The site on this helix-turn-helix domain-containing protein from Bacillota posed a problem of mixed chemistry. Its helices presented a leucine-rich surface that a partner could shield from water, while the adjoining loops placed polar groups among further hydrophobic side chains.

Target sequence: MFAKIGFRIKQARINAQITQDTLAELIGCSTSFISRLECGKVSTSLETLLNISQVLNIGLEELLCDFLNFPDSVQTPTSYQILQIVNSLTPQQQSIVLQHLQGLLHWTE

Starting binder, an 80-residue miniprotein: SLDEVLEELLKTLRKLLKEEKDEELRFIIRAMIIVTRFIRRINREGGDPEALAIGFSWLDEAFEMFRKAYEEKEKEKKKS

Computed backbone of the complex, before any changes:
């Protein structure tokens, strides 16, 4: 659980081009805490997550995105096979496939 | 079931967000929605008790944040 959240914190920090030391200073905590948090070694409060999201200028949903999206579709045997086919296509072809799949999903509802 | 309770909570929070105009309260309501979706996902993936406890602890924090902000704004209305 916290390994995924920690990864997203690290990714956002790197995208903001700041060090762990700098993030720790901005949050008011130790660099050791940031390091452990990014490695998924510790839990933290919601207040701390919100502070991190604000300092990194992102929404809380980005830190928790692995638990909010439809992520398991790419990890099932069938969805993995579909992904391999799609990855062999151009971006324009991928867009066409997506439109077709969205149409199919609408008739199943 | 817990899943049904979380779904009803999400419906209520989304209606509350639609009606609320105060940006601070809206920010807190959005955080409640995100945390509730997180708890729902943990529950659907097997309901690990430690992960659920953390998720509900975050939800409790968000409710307390909302209560404090709401009470402060009610006091400000009486003074204005």
């Amino acid at each position: 659980m916290f390994a995924k959240i920690g990864f997203r914190i690290k990714q956002a920090r790197i995208n903001a081009q700041i060090t762990q030391d700098t993030l720790a200073e901005l949050i008011g905590c130790s660099t050791s805490f940031i390091s452990r948090l990014e490695c998924g070694k510790v839990s933290t409060s919601l207040e701390t997550l919100l502070n991190i999201s604000q300092v990194l200028n992102i929404g809380l949903e980005e830190l928790l995105c692995d638990f909010l999206n439809f992520p398991d579709s790419v990890q099932t045997p069938t969805s993995y096979q579909i992904l391999q086919i799609v990855n062999s296509l151009t971006p324009q072809q991928q867009s066409i496939v997506l439109q077709h799949l969205q149409g199919l999903l609408h008739w199943t509802e | 079931s817990l899943d049904e309770v979380l779904e009803e909570l999400l419906k209520t929070l989304r209606k509350l967000l639609k009606e609320e105009k105060d940006e601070e309260l809206r920010f807190i309501i959005r955080a409640m929605i995100i945390v509730t979706r997180f708890i729902r996902r943990i529950n659907r993936e097997g309901g690990d008790p430690e992960a659920l406890a953390i998720g509900f602890s975050w939800l409790d924090e968000a409710f307390e944040m909302f209560r404090k902000a709401y009470e402060e704004k009610e006091k400000e209305k009486k003074k204005s």

The binder's second helix lay against target L46, L50, L60, F67 and L68, and its third covered the target's amino terminus and the stretch from T44 to L50. All structures and outcomes here were computed by prediction, and none was confirmed by experiment.

## Trial 1: positions 27 and 38

The binder changes F27->E and F38->V left predicted affinity about level. Glutamate gave up the contact with target L50, while valine kept target F67 and exchanged M1 for L64 and L68. Losses and gains on the second helix may have offset each other, and the starting design remained the current lead.

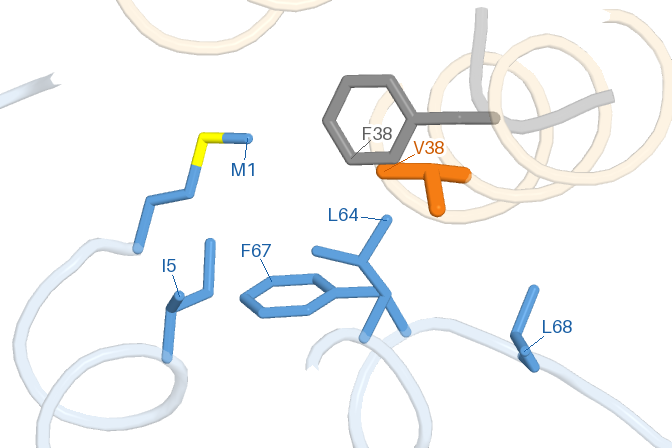
F38->V is shown with the old side chain in gray, the new one in orange, and target M1, L64, F67 and L68 in blue. Here and below, any dashes link polar atoms that lie close in one sampled model; the text follows the consensus of the predictions, so the two can differ.

## Trial 2: positions 31 and 45

With A31->M and E45->N, the binder ranked worse. Alanine had only grazed target L60, whereas methionine reached target L50; binder position 45 made no lasting contact in either form. Binder R40 also gained a salt bridge to target D72, so the contacts did not explain the decline.

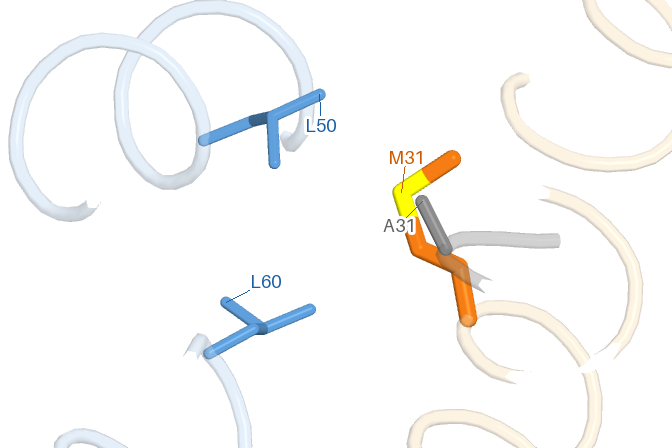
A31->M is shown beside target L50 and L60.

## Trial 3: positions 61 and 65

E61->L and M65->K were predicted to impair binding severely. On the third helix, binder E61 had hydrogen-bonded to the backbone of target L46 and E47, and M65 had rested on target L50. The variant could not be placed reliably. Leucine cannot accept hydrogen bonds from backbone amides, and lysine brings charge to a nonpolar contact, so either could have been responsible.

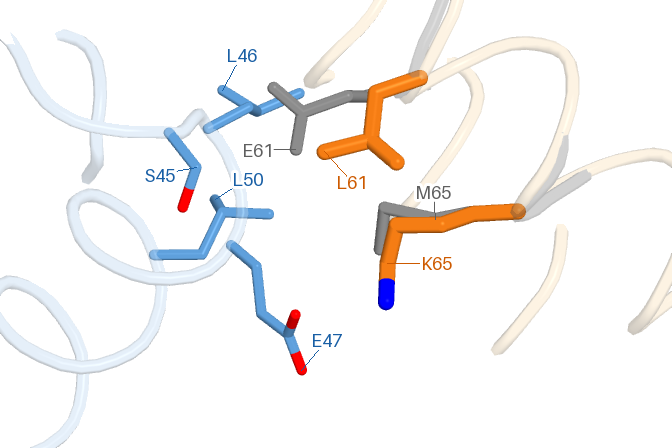
E61->L and M65->K are overlaid on the current lead's pose near target S45, L46, E47 and L50.

## Trial 4: positions 27, 58 and 61

Predicted affinity fell steeply with F27->W, W58->F and E61->I. Binder W58 had lain among target S45, L46, L49 and L64 while hydrogen-bonding to the backbone of T44. Phenylalanine lacks the indole NH for that bond, isoleucine lacks glutamate's carboxylate, and the new tryptophan added bulk where F27 had met target L50. No trustworthy arrangement emerged to distinguish these possible causes.

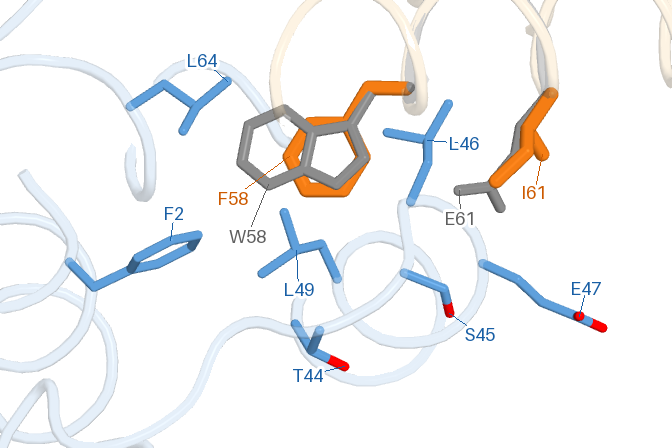
W58->F and E61->I are superimposed on the current lead's pose beside target T44, S45, L46, E47 and L49.

## Trial 5: positions 58 and 61

The pair W58->Y and E61->D came out far behind in the prediction, with its placement uncertain. Both changes preserved chemical class, but aspartate is shorter than glutamate, and tyrosine holds its donor group differently from tryptophan. The bonds to the backbone of target T44, L46 and E47 may therefore have depended on exact reach and direction.

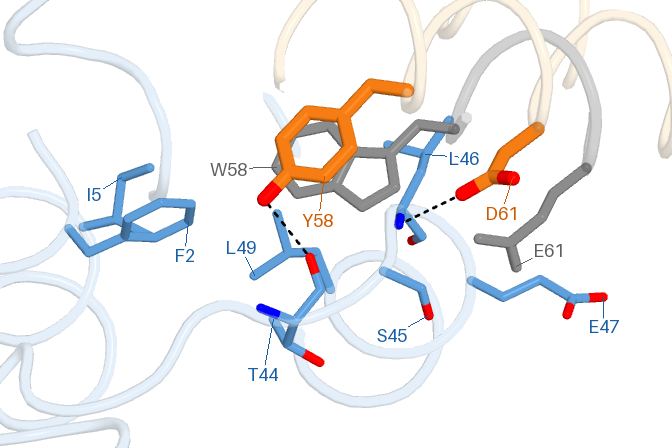
W58->Y and E61->D appear with target residues including T44, L46, E47 and L49.

## Trial 6: positions 38 and 41

F38->M and R41->H were predicted to improve binding. Methionine retained target M1 and F67 and added L64, perhaps because a flexible chain fitted between them better than a rigid ring. Histidine kept arginine's contact with target F67 and extended to N69 and F70.

The binder also shifted: its R14 formed a salt bridge with target D72, and its R40 and R44 engaged target F70, while its I42 and A51 lost their contacts. Neither change could be credited alone, and both entered the current lead.

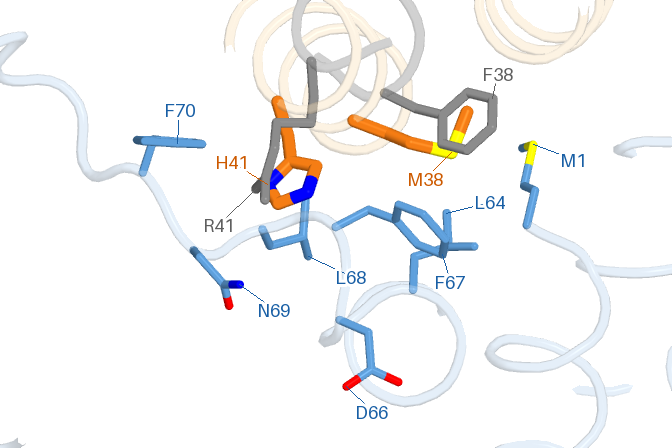
F38->M and R41->H are shown with target M1, L64, F67, N69 and F70.

## Trial 7: positions 54 and 61

The variant carrying I54->M and E61->L ranked far worse and had no dependable binding geometry. Binder I54 had touched target M1 and F2. Methionine preserved its hydrophobic character, making the loss of glutamate's backbone hydrogen bonds the likelier cause.

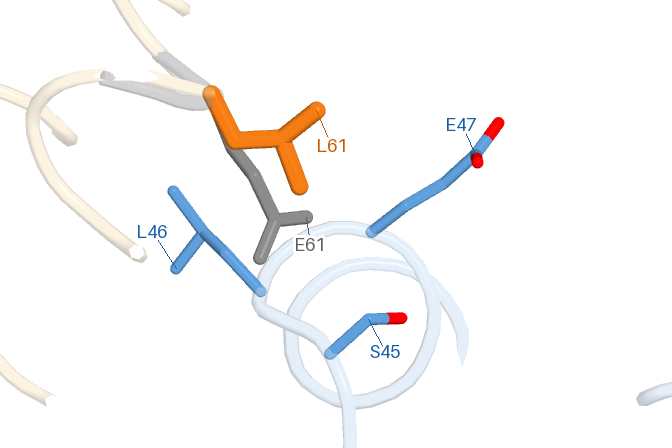
E61->L is laid onto the current lead's pose beside target S45, L46 and E47.

## Trial 8: positions 18, 51 and 72

With K18->R, A51->E and E72->R, predicted affinity rose. Alanine had scarcely reached target M1, whereas the longer glutamate lay against it, and binder W58 lost its own contact with that residue. Binder positions 18 and 72 had no stable target partner before or after. Better coverage of the target's amino terminus was plausible, though indirect effects of charge could not be excluded. All three changes were carried forward.

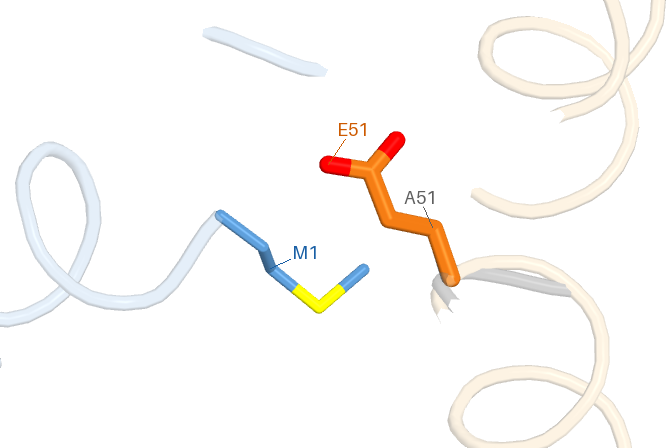
A51->E is shown next to target M1.

## Trial 9: positions 37, 38 and 61

R37->E, M38->I and E61->L gave much lower predicted affinity. In the current lead, R37 had met target L68, and M38 had met target M1, L64 and F67. The variant's position was unresolved. Removing the carboxylate at binder position 61 again offered an explanation, although the charge reversal or the branched isoleucine could have contributed.

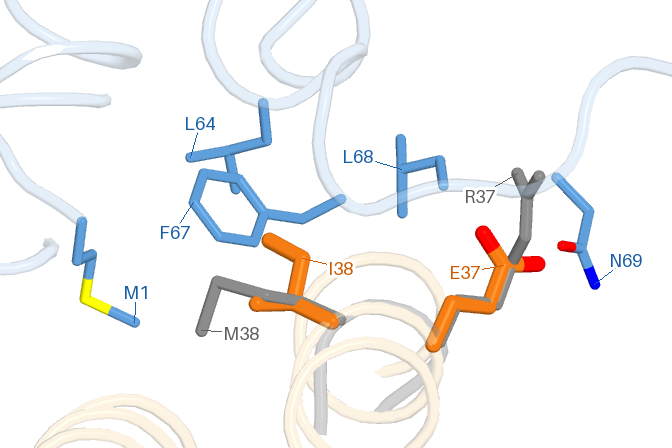
R37->E and M38->I are overlaid on the current lead's pose near target M1, L64, F67 and L68.

## Trial 10: positions 23 and 79

After E23->R and K79->H, the ranking was essentially unchanged. Neither binder position, one in the second helix and one in the tail, engaged the target consistently with either side chain. The current lead was retained.

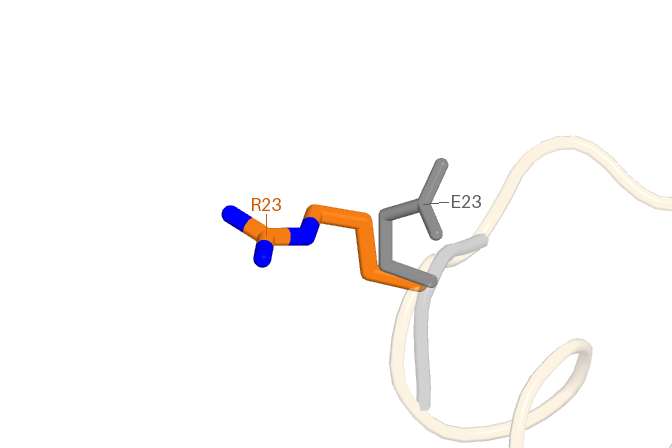
E23->R is shown with no target residue near enough to draw.

## Trial 11: positions 37 and 61

R37->D with E61->Y came out far behind in the prediction. Aspartate kept the contact with target L68 and added hydrogen bonds to target S73 and the N69 backbone. Tyrosine lay against target L46 and E47 but made neither of glutamate's backbone bonds, and contacts with target Q54 and I5 also disappeared. Covering this patch was apparently no substitute for satisfying its polar groups.

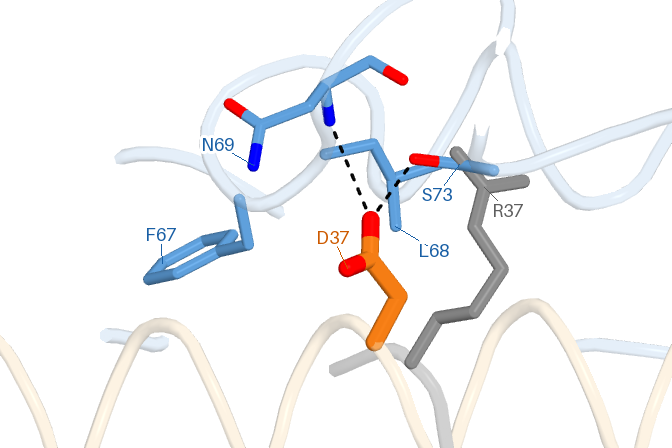
R37->D appears with target F67, L68, N69 and S73.

## Trial 12: positions 34 and 60

I34->V and D60->M made little difference to predicted affinity and were not adopted. Though one carbon smaller, valine preserved the contacts with target L60, E61 and L68 and also touched L64. Binder position 60 stayed out of the interface.

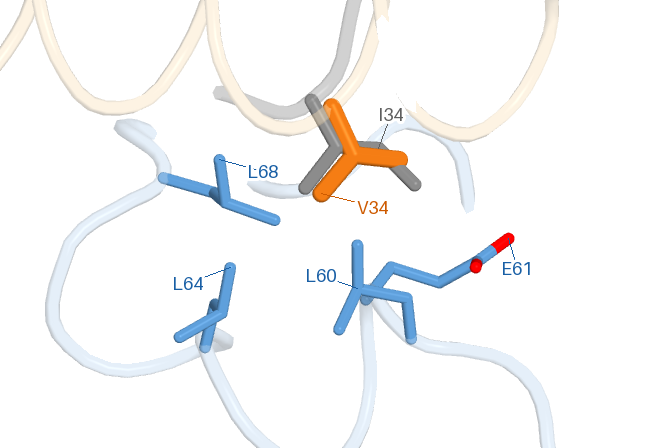
I34->V is shown among target L60, E61, L64 and L68.

## Trial 13: positions 5 and 41

The combination of V5->A and H41->N ranked alongside the current lead without replacing it. Histidine by now touched only target F67; asparagine kept that contact and added a hydrogen bond to its backbone, while binder I42 lost target M1. Binder position 5 had no steady partner. The new bond may merely have replaced one to water.

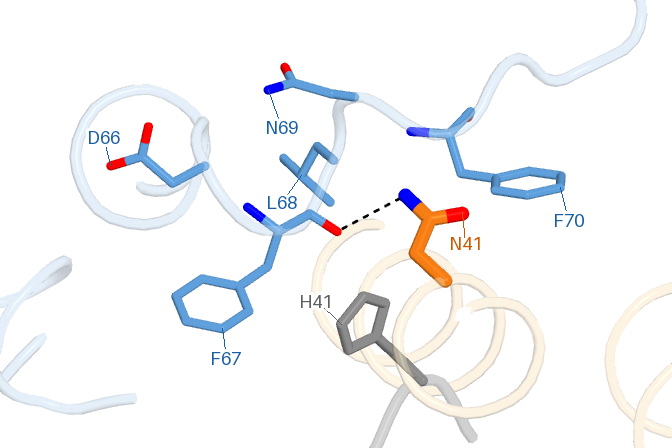
H41->N is shown beside the target segment from D66 to F70.

## Trial 14: positions 34, 38 and 41

Predicted affinity held roughly steady with I34->V, M38->L and H41->N, so none was kept. Valine and leucine met the same target residues as their predecessors, and asparagine again bonded to the backbone of target F67. This part of the interface seemed tolerant of similar side chains.

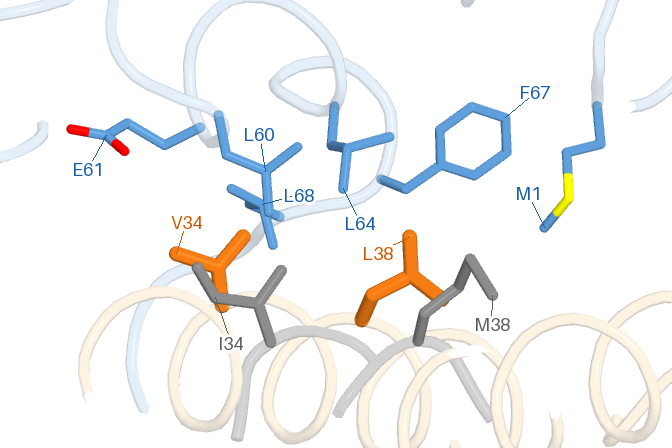
I34->V and M38->L appear with target M1, L60, E61, L64, F67 and L68.

## Trial 15: positions 31, 44 and 51

A31->L, R44->T and E51->L were predicted to impair binding greatly. The leucines kept the existing contacts with target L50 and M1, respectively, and binder position 44 had no lasting partner in either form. However, the binder moved, separating its F27 from target L50 and Q54 and its I34 from target L60. Bulk at position 31 may have wedged the second helix away, a reading compatible with trial 2, though neither trial isolated it.

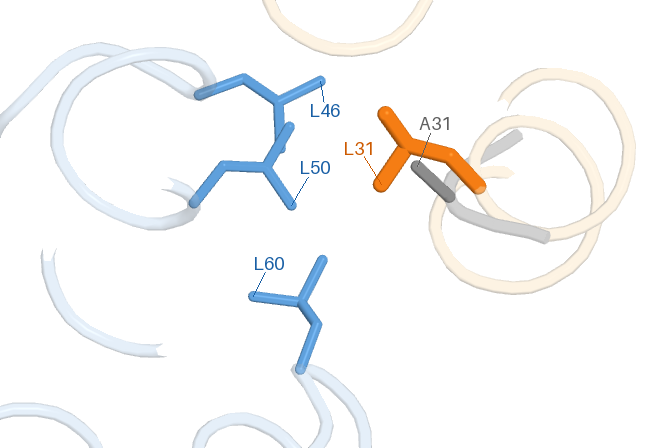
A31->L is shown near target L46, L50 and L60.

## Trial 16: positions 34, 41 and 45

I34->V, H41->N and E45->K came out about even in the prediction, leaving the current lead in place. Valine retained target L60, E61 and L68, asparagine repeated its bond to target F67, and lysine, like the glutamate before it, found no stable partner. Binder I42 lost target M1 at no evident net cost.

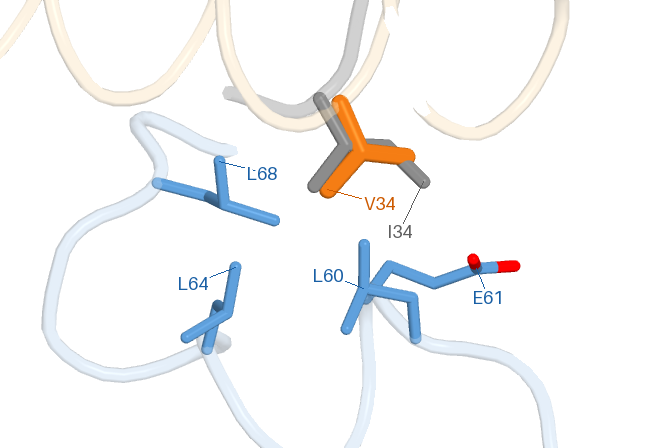
I34->V is drawn against target L60, E61, L64 and L68.

## What the predictions favored

The best design came from trial 8 and ranked far better than the start, carrying K18->R, F38->M, R41->H, A51->E and E72->R in a confidently predicted complex.

Final sequence: SLDEVLEELLKTLRKLLREEKDEELRFIIRAMIIVTRMIRHINREGGDPEELAIGFSWLDEAFEMFRKAYERKEKEKKKS

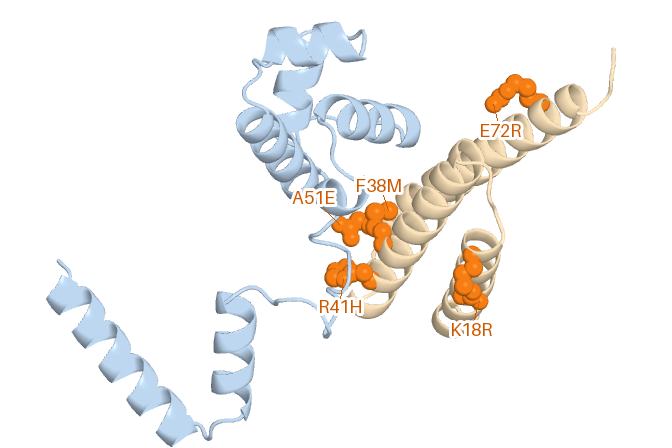
The final complex is shown with the target in pale blue, the binder in pale orange, and side chains that differ from the start as orange spheres.

The predictions favored a binder that combined hydrophobic coverage with hydrogen bonds to the target backbone. On the third helix, this meant tryptophan at 58, bonded to target T44 amid nonpolar side chains, and glutamate at 61, bonded to target L46 and E47. Around them, binder F27, V35, I54 and M65 supplied nonpolar contacts, and E51 reached target M1. The second helix accommodated isoleucine or valine at 34, methionine or leucine at 38, and histidine or asparagine at 41.

The predictions argued against enlarging binder A31 and against replacing binder W58 or E61, even conservatively. None of these was changed alone, but the pattern was strongest for E61: every variant that lost it ranked far worse.